# Antibody swaps against an RCK C-terminal domain-containing protein

A methionine sat at the heart of the binding site on this target, an RCK C-terminal domain-containing protein. It lay in a short helix just after a run of acidic residues, and loops from both chains of the starting antibody Fv converged on it.

Target sequence: MKQLYIVTEDADMLAPKWLAARINYTNIKFVYHQIDGAEKLKGVKVGDRIAKIGDTISFDGKRLSVEKISFSKMQ

Starting Fv: VH: EVKLVESGGGLVKPGGSLKLSCAASGFTFSDFGMSWVRQTPEKRLEWVVSIGRGGTTQYLDSVKGRFTVSRDNARNILYLQMTSLRSEDTAMYFCARLPPFFSRSNEGMEVWGAGTSVTVSS VL: DVLMTQTPLSLPVSLGDQASISCRSSQTLPQFNGNTYLDWFLQKPGQSPKLLIYKASNRASGVPDRFSGSGSGTDFTLKISRVEAEDLGVYYCFQRSFGPYTFGGGTKLEIK

A model of the two together, with the target as the first chain:
Amino acid sequence: MKQLYIVTEDADMLAPKWLAARINYTNIKFVYHQIDGAEKLKGVKVGDRIAKIGDTISFDGKRLSVEKISFSKMQ
Amino acid sequence: EVKLVESGGGLVKPGGSLKLSCAASGFTFSDFGMSWVRQTPEKRLEWVVSIGRGGTTQYLDSVKGRFTVSRDNARNILYLQMTSLRSEDTAMYFCARLPPFFSRSNEGMEVWGAGTSVTVSS
Amino acid sequence: DVLMTQTPLSLPVSLGDQASISCRSSQTLPQFNGNTYLDWFLQKPGQSPKLLIYKASNRASGVPDRFSGSGSGTDFTLKISRVEAEDLGVYYCFQRSFGPYTFGGGTKLEIK
Repeated sequence: MKQLYIVTEDADMLAPKWLAARINYTNIKFVYHQIDGAEKLKGVKVGDRIAKIGDTISFDGKRLSVEKISFSKMQ
Repeated sequence: EVKLVESGGGLVKPGGSLKLSCAASGFTFSDFGMSWVRQTPEKRLEWVVSIGRGGTTQYLDSVKGRFTVSRDNARNILYLQMTSLRSEDTAMYFCARLPPFFSRSNEGMEVWGAGTSVTVSS
Repeated sequence: DVLMTQTPLSLPVSLGDQASISCRSSQTLPQFNGNTYLDWFLQKPGQSPKLLIYKASNRASGVPDRFSGSGSGTDFTLKISRVEAEDLGVYYCFQRSFGPYTFGGGTKLEIK
């Protein structure tokens, strides 16, 4: 069963235990951009992929992956 | 000047309730996470709860279900609603600005309030 | 949860001595962008904790260069090269890599 985390603006402050435990074993970086003169979280880089706010980071028991935002969740 | 001021502590019997406040000034409150940290009479420091800038919360297991953190970004106030208080909740309660785990900046860890005292006694 | 163990619990020194305080974590603290999120605080009597060292080895603003932090993985050290009277108080290490964030039990620096 995959574990899922939908990226929020709090991703760089809070992490589920399964994600935090895997950060040492993967290339995870926080990506920021400038908005109105302030740095704001843009997303989470997992390997070569960037999970933007609203995208999902998943863990299948072996590796982390980035999955595209679900349109059914966007209202 | 960056400043945090706690209030709302007091003496309460076991099973009682208190609501703590932390007034923030001198920085853009809505851009930061916040934490409550307590210090027991034995001088042990214990992280209690954090709330992210987007409202995500994480609680110490022993307070989960009894304590509720909230924030009012319009008024720059952090709250801690405490219920079902126990003697082990007796402590000085500090609010502190929460730095991001992975931030390139670390300026948030420098800011603590002076604390407000909570005593839970029969 | 990550348990932080500090030694010694009490450290009596004479003014001008070198002091060394150890902090050990129950599991490896990860590095992010080359940084380990392990901080040191000093709490003087009657005051709130004050940040001394952040990210294992960086001095906070206004902290004298006689304070230095080092370590990685599970073993971390705070050193004071020449203890001054204003250094009295309780030193705490603090990890903020994994929630719940956890503090060491404290080391009381006492001047003889």

All structures and outcomes here are predictions from modelling, and none was checked by experiment. HC and LC mark the antibody's heavy and light chains, each numbered sequentially, and residues with neither prefix belong to the target. Each variant was built on and compared with the parent, meaning the best design up to that point.

At the start, CDR-H2 hydrogen-bonded to target Asp10, largely through its backbone, while CDR-H3 covered Met13 and reached Ile23, Phe30 and Glu39. The light chain lay along the helix carrying Ala20, Ala21, Ile23 and Asn24.

## HC Arg53→Tyr + HC Phe101→Arg

Predicted affinity was much lower. HC Arg53 had formed a salt bridge with Asp12 and packed against Glu9 and Met13, while HC Phe101 had rested on Met13 and shared a backbone hydrogen bond with Asp12. The variant could not be placed reliably on the target. Losing a charge pair and an aromatic cover for the methionine could both have mattered.

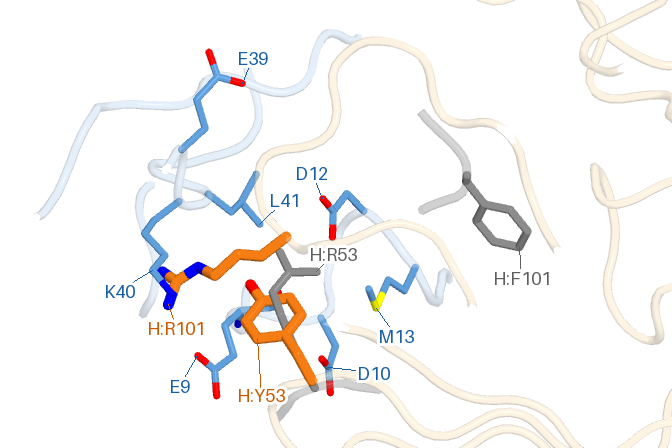
HC Arg53→Tyr + HC Phe101→Arg overlaid on the parent's pose near target Glu9, Asp12 and Met13, with old side chains gray, new ones orange and target residues blue. Throughout, dashed lines are the polar contacts of just the one model drawn; only those that persist from model to model count as bonds in the text.

## HC Pro100→Gln

This variant was a poorer predicted binder. The proline had packed against Met13, and with glutamine the model found no dependable binding mode. A flexible polar side chain probably suited the methionine less well, and the ring may also have braced CDR-H3.

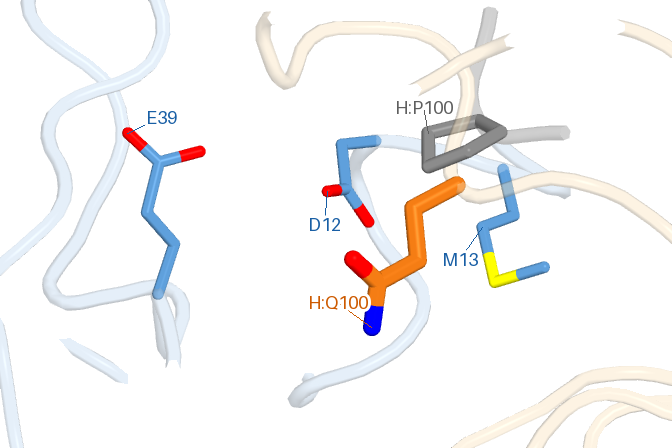
HC Pro100→Gln beside target Asp12, Met13 and Glu39.

## HC Gly54→Trp + HC Leu98→Val + LC Phe98→Tyr

The trio scored below the parent. HC Gly54 had made a backbone hydrogen bond to Asp10, HC Leu98 had grazed Met13, and LC Phe98 had lain on Ala20 and Ala21. The new arrangement was uncertain. Tryptophan may have crowded the CDR-H2 turn, although the other swaps could have contributed.

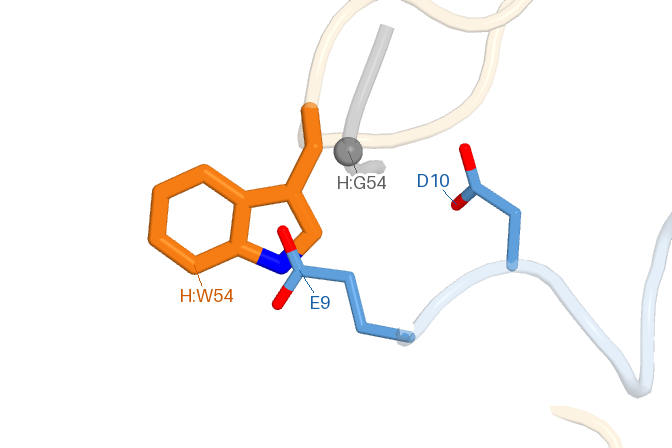
HC Gly54→Trp overlaid on the parent's pose near target Glu9 and Asp10.

## HC Gly52→Trp + HC Thr56→Asn + HC Pro100→Tyr

The modelled interface deteriorated sharply, leaving no trustworthy pose. HC Gly52 had sat just within reach of Asp10 and Met13, HC Thr56 had hydrogen-bonded to Asp10 and packed on Leu14, and HC Pro100 had leaned on Met13. Large rings in place of glycine and proline may simply have needed too much room.

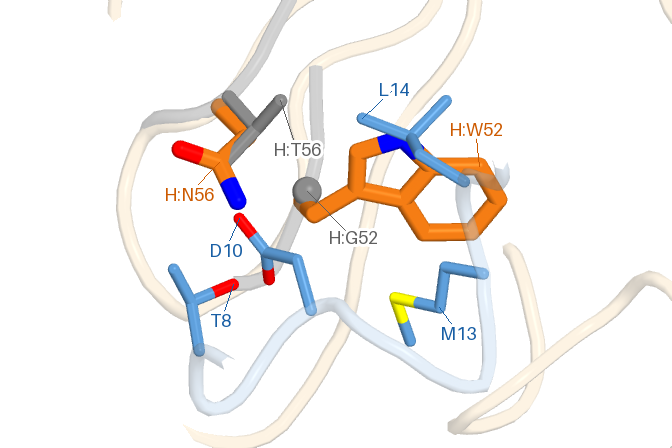
HC Thr56→Asn and HC Gly52→Trp overlaid on the parent's pose near target Thr8, Asp10, Met13 and Leu14.

## HC Thr56→Ser + HC Phe101→Asn + HC Phe102→Lys

Predicted affinity was higher, and this variant became the parent. HC Ser56 kept the threonine's hydrogen bonds to Asp10 and its contact with Leu14, and added a hydrogen bond to Thr8.

CDR-H3 changed partners. HC Phe101 had faced Asp12 and Met13, whereas HC Asn101 packed on target Tyr32 and hydrogen-bonded to the Glu39 backbone. HC Phe102 had lain on Ile23 and Phe30, whereas HC Lys102 hydrogen-bonded to Asp12 and packed against it and Met13. Lysine plausibly suited that spot by combining a long carbon chain with a hydrogen-bonding tip.

Elsewhere, HC Leu98 settled onto Met13 and HC Ser103 onto target Tyr32. HC Arg53 lost its Asp12 salt bridge and came close to the like-charged Lys40. No single swap could be credited with the net gain.

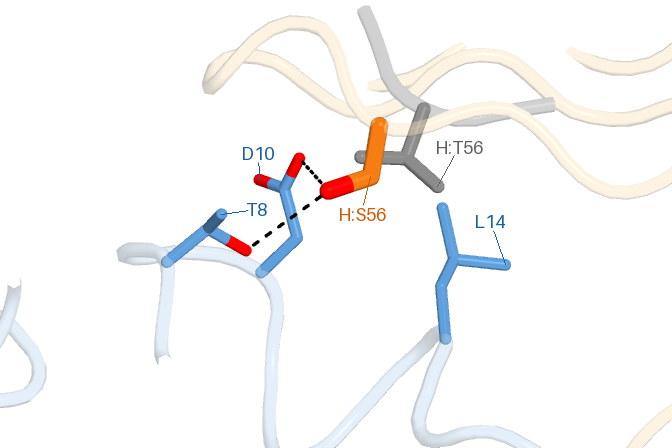
HC Thr56→Ser beside target Thr8, Asp10 and Leu14.

## HC Gly52→Pro + HC Ser103→Ala

This pair was predicted to be very harmful. HC Gly52 had only brushed Asp10 and Leu14, while HC Ser103 had packed on target Tyr32 and Glu39 and hydrogen-bonded to the latter's backbone. No convincing complex emerged. Proline could have distorted CDR-H2, and alanine lacked the serine's hydroxyl.

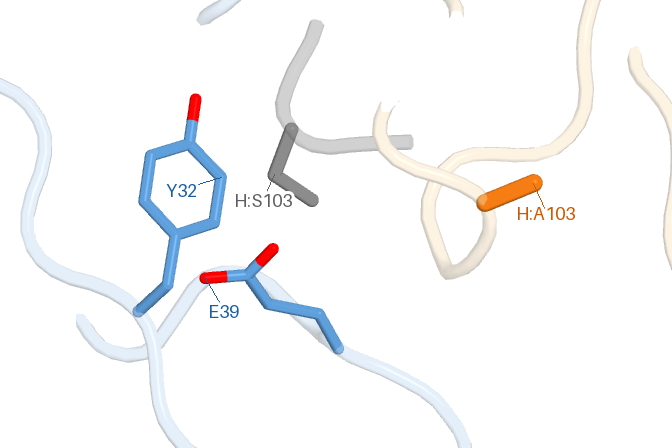
HC Ser103→Ala overlaid on the parent's pose near target Tyr32 and Glu39.

## HC Pro100→Phe + HC Asn101→Thr + LC Gly99→Met

The variant scored far below the parent, and its placement was unreliable. HC Pro100 had made only glancing contact with Glu9 and Met13, as had LC Gly99 with Lys17. HC Asn101 had joined target Tyr32 and the Glu39 backbone. Threonine may have been too short to do the same, or CDR-H3 may have lost its shape without the proline.

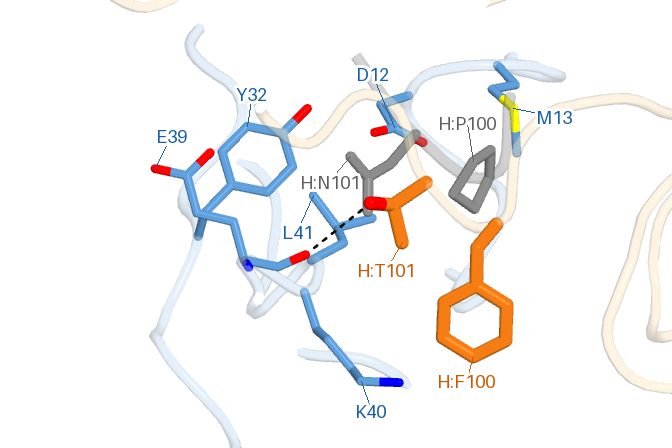
HC Asn101→Thr and HC Pro100→Phe near target Met13, Tyr32 and Glu39.

## LC Gly99→Leu

Predicted affinity was essentially unchanged, so the parent was kept. Where glycine had skimmed Lys17, leucine packed on Leu14. LC Gln27 gained a hydrogen bond to Lys17, and LC Phe98 reached Ala21. However, HC Ser56 lost Thr8 and Leu14, and LC Asp1 lost its salt bridge to Lys17. The gains and losses apparently cancelled.

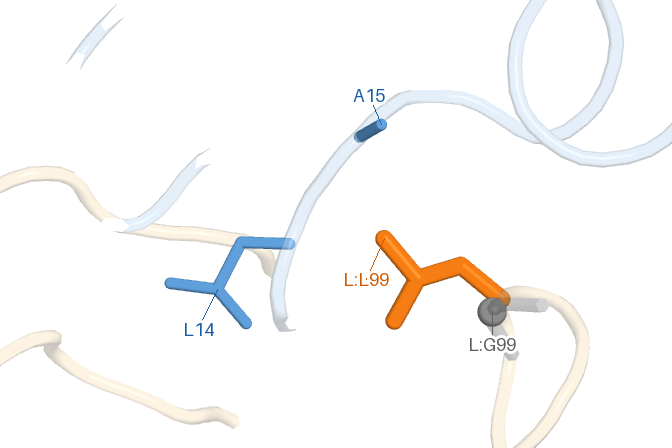
LC Gly99→Leu beside target Leu14 and Ala15.

## HC Gly54→Phe + LC Phe98→Leu

This was a much poorer predicted binder, with no well-defined pose. HC Gly54 had bonded to Asp10 through its backbone, and LC Phe98 had covered Ala20. One swap added bulk to a close-fitting turn and the other removed a flat ring from the helix face, so either could have been responsible.

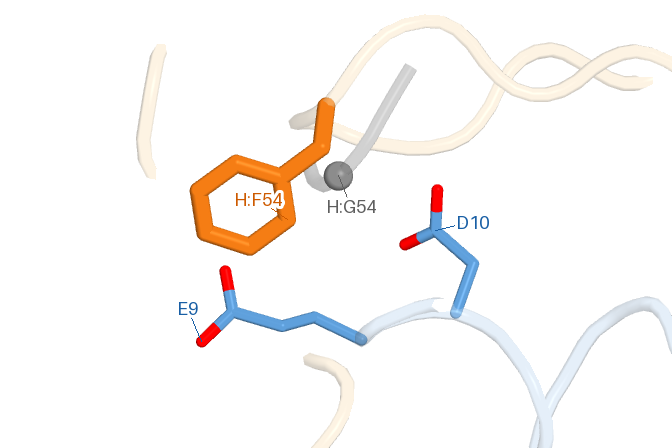
HC Gly54→Phe beside target Glu9 and Asp10.

## HC Gly54→Leu

Even alone, this swap lowered predicted affinity greatly. The parent's backbone hydrogen bond to Asp10 gave way to a complex the model could not resolve. Together with the tryptophan and phenylalanine variants, this suggested that the turn lacked room for a bulky side chain or needed a backbone shape that glycine adopts most easily.

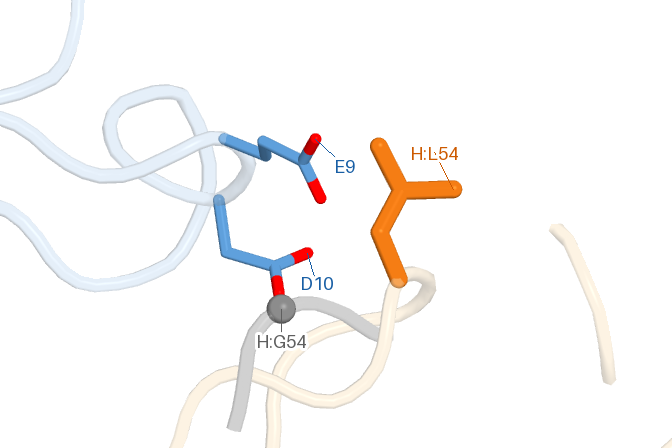
HC Gly54→Leu beside target Glu9 and Asp10.

## HC Arg53→His + LC Gly99→Arg

The modelled interface deteriorated badly. HC Arg53 had packed on Glu9 despite the nearby Lys40, and LC Gly99 had lain at the edge of Lys17. The variant's contacts could not be established. Histidine offered less reach and little charge for the acidic loop, while the new light-chain arginine may have been repelled by Lys17.

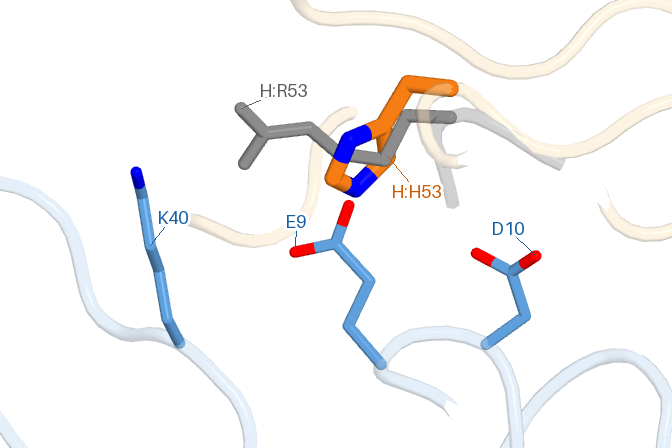
HC Arg53→His overlaid on the parent's pose near target Glu9, Asp10 and Lys40.

## LC Phe32→Tyr

This swap was predicted to be helpful and was carried forward. The ring still packed on Ile23 and Phe30, and now reached Asp12 too. Next door, LC Asn33 gained packing and a hydrogen bond to the backbone at Phe30, while LC Phe98 picked up Ala21. Tyrosine likely suited a hydrophobic patch with a polar rim, although no hydrogen bond was seen for its hydroxyl.

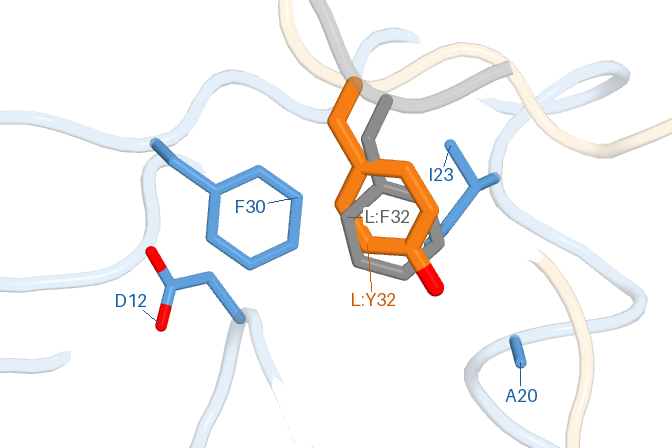
LC Phe32→Tyr among target Asp12, Ala20, Ile23 and Phe30.

## LC Gly99→Leu with LC Tyr32 in place

On this parent, the leucine variant scored far lower. It again traded glycine's faint contact with Lys17 for packing on Leu14, and HC Ser56 again lost Leu14. This time HC Arg53 also lost its packing and a salt bridge with Glu9, and nothing was gained elsewhere. The leucine may have competed with CDR-H2 for Leu14, but the contacts did not explain why the cost depended so strongly on the parent.

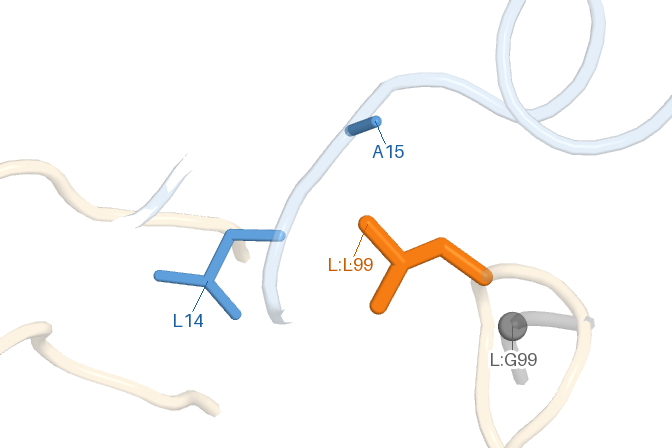
LC Gly99→Leu beside target Leu14 and Ala15.

## HC Asn101→Tyr

Predicted affinity fell steeply. Asparagine had packed on target Tyr32 and hydrogen-bonded to the Glu39 backbone, whereas tyrosine merely grazed Asp12 and Met13. HC Arg53 exchanged its Glu9 salt bridge for a hydrogen bond to that residue's backbone, and HC Asp61 lost a salt bridge to Lys17. In this arrangement of CDR-H3, the compact amide seemed to fit where a large ring could not.

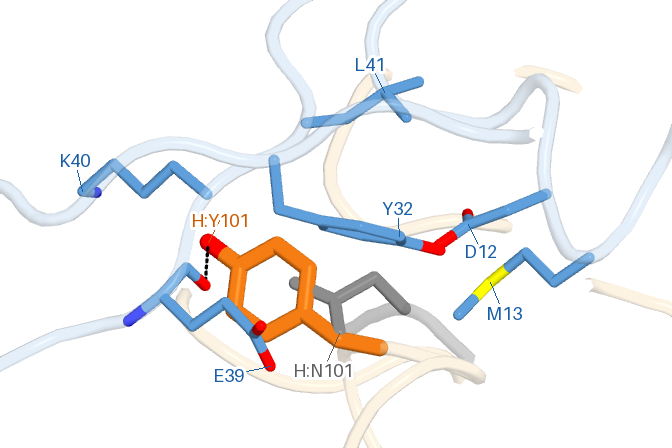
HC Asn101→Tyr near target Asp12, Met13, Tyr32 and Glu39.

## HC Gln58→Val + LC Tyr32→Trp + LC Tyr101→Ala

These swaps produced a far poorer predicted binder that the model could not dock with confidence. HC Gln58 had packed on Leu14 and hydrogen-bonded to the backbone of Leu14 and Ala15, and LC Tyr101 had bonded to the Met13 backbone. Valine and alanine could not supply those side-chain bonds. Tryptophan may also have overfilled the space LC Tyr32 had occupied among Asp12, Ile23 and Phe30.

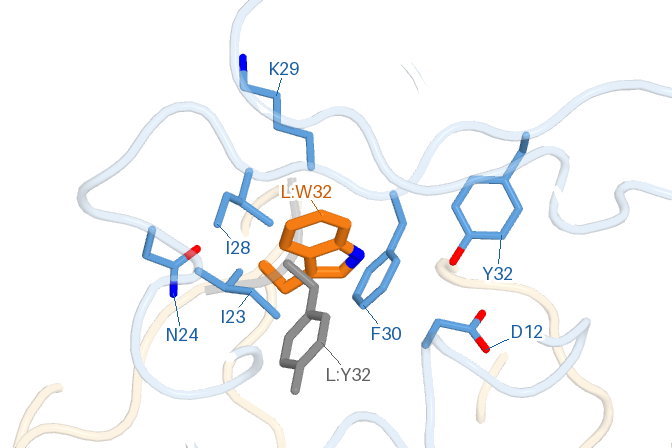
LC Tyr32→Trp near target Asp12, Ile23 and Phe30.

## HC Arg53→Glu + HC Pro99→Ile + HC Arg104→Asn

The combination was predicted to be strongly harmful, and no clear binding mode remained. HC Arg53 had paired with Glu9 and made a backbone hydrogen bond to Asp10. HC Pro99 and HC Arg104 had only light contact with Met13 and Glu39, respectively. Glutamate facing the acidic loop was a plausible cause, though losing the proline could also have reshaped CDR-H3.

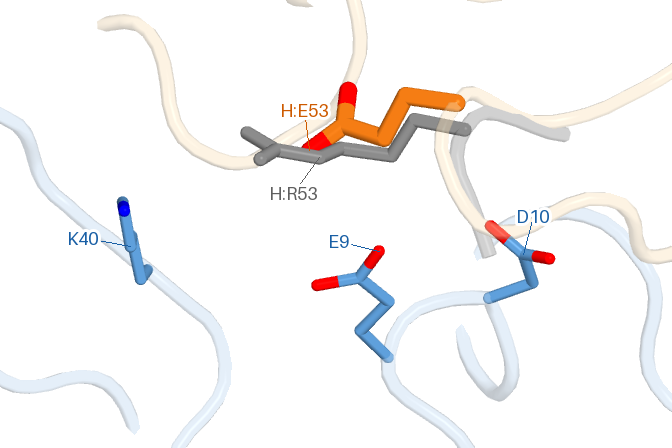
HC Arg53→Glu overlaid on the parent's pose near target Glu9, Asp10 and Lys40.

## HC Arg53→Phe + LC Tyr32→Thr + LC Pro100→Leu

This variant scored far below the parent and sat differently on the target. HC Phe53 packed on Glu9 and Asp10 but could not keep the salt bridge. LC Thr32 touched target Tyr32 instead of Asp12, Ile23 and Phe30, and LC Leu100 packed on Lys17, which the proline had scarcely reached.

HC Gly54, HC Gly55 and HC Ser56 lost backbone hydrogen bonds to the acidic loop. New packing by HC Arg104 and LC Phe98 apparently did not make up for the loosened hold of CDR-H2.

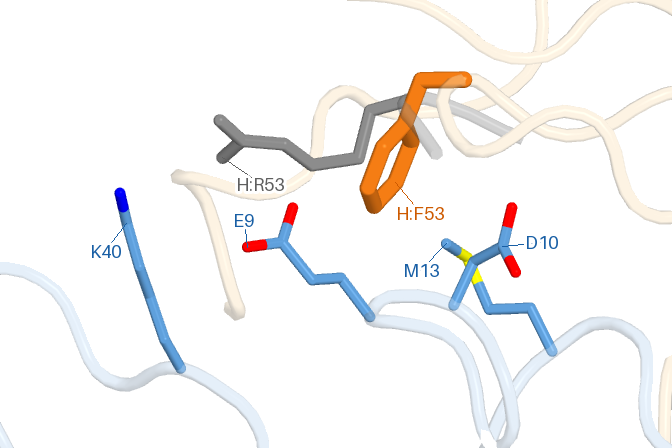
HC Arg53→Phe near target Glu9, Asp10, Met13 and Lys40.

## HC Asn106→Asp + LC Tyr101→Phe

The modelled interface improved, and both swaps were kept. LC Phe101 gave up the tyrosine's hydrogen bond to the Met13 backbone and packed on Leu14, while HC Lys102 now bonded to that backbone. HC Asp106 just brushed Met13, where asparagine had made no steady contact. HC Arg104 gained a backbone hydrogen bond to Glu39 and LC Pro30 packed on Ala20, although HC Asp61 lost its Lys17 salt bridge. With lysine taking over the polar role, a purely hydrophobic ring may have fitted better, but neither swap was tried alone.

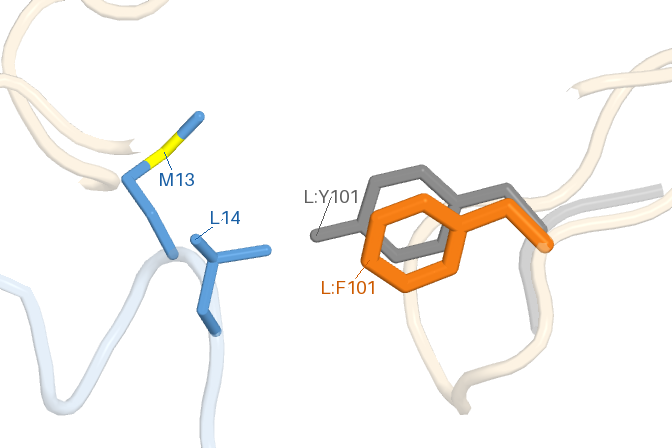
LC Tyr101→Phe beside target Met13 and Leu14.

## The resulting design

That last variant was the best overall, with a confidently modelled interface and a much higher predicted affinity than the start. It carried HC Thr56→Ser + HC Phe101→Asn + HC Phe102→Lys + HC Asn106→Asp + LC Phe32→Tyr + LC Tyr101→Phe.

Final Fv: VH: EVKLVESGGGLVKPGGSLKLSCAASGFTFSDFGMSWVRQTPEKRLEWVVSIGRGGSTQYLDSVKGRFTVSRDNARNILYLQMTSLRSEDTAMYFCARLPPNKSRSDEGMEVWGAGTSVTVSS VL: DVLMTQTPLSLPVSLGDQASISCRSSQTLPQYNGNTYLDWFLQKPGQSPKLLIYKASNRASGVPDRFSGSGSGTDFTLKISRVEAEDLGVYYCFQRSFGPFTFGGGTKLEIK

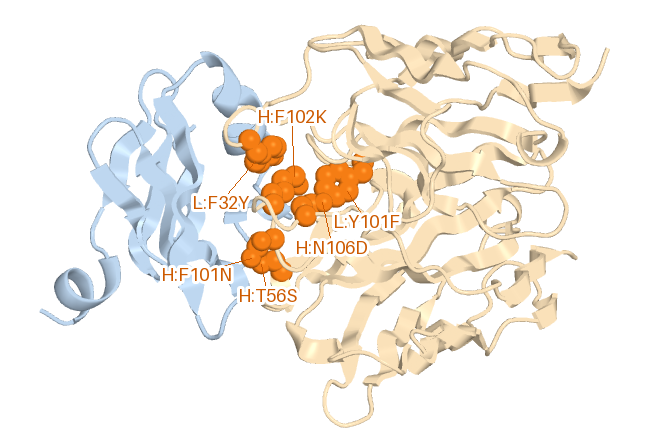
The whole final complex, with the target pale blue, the antibody pale orange and side chains that differ from the start as orange spheres.

## What the predictions favored

At the target's acidic loop, the predictions favored a compact CDR-H2, with HC Gly54, HC Gly55 and the small hydroxyl-bearing HC Ser56 hydrogen-bonding to Asp10, and HC Arg53 pairing with Glu9. Around Met13 and Leu14, they favored hydrophobic packing from HC Leu98 and LC Phe101, with HC Lys102 and HC Gln58 bonding to the target backbone. Small polar side chains, HC Asn101 and HC Ser103, suited target Tyr32 and Glu39. Aromatic rings suited the nonpolar face, with LC Tyr32 on Ile23 and Phe30 and LC Phe98 on Ala20 and Ala21.

The clearest things to avoid, from single swaps, were bulk at HC Gly54, glutamine at HC Pro100, a large ring at HC Asn101 and leucine at LC Gly99, which was neutral at best. Replacing HC Arg53 or HC Gly52 also always scored lower, though only in combinations. Overall, the models favored leaving the glycine-rich turn intact and giving the target's exposed backbone polar partners right beside the hydrophobic contacts.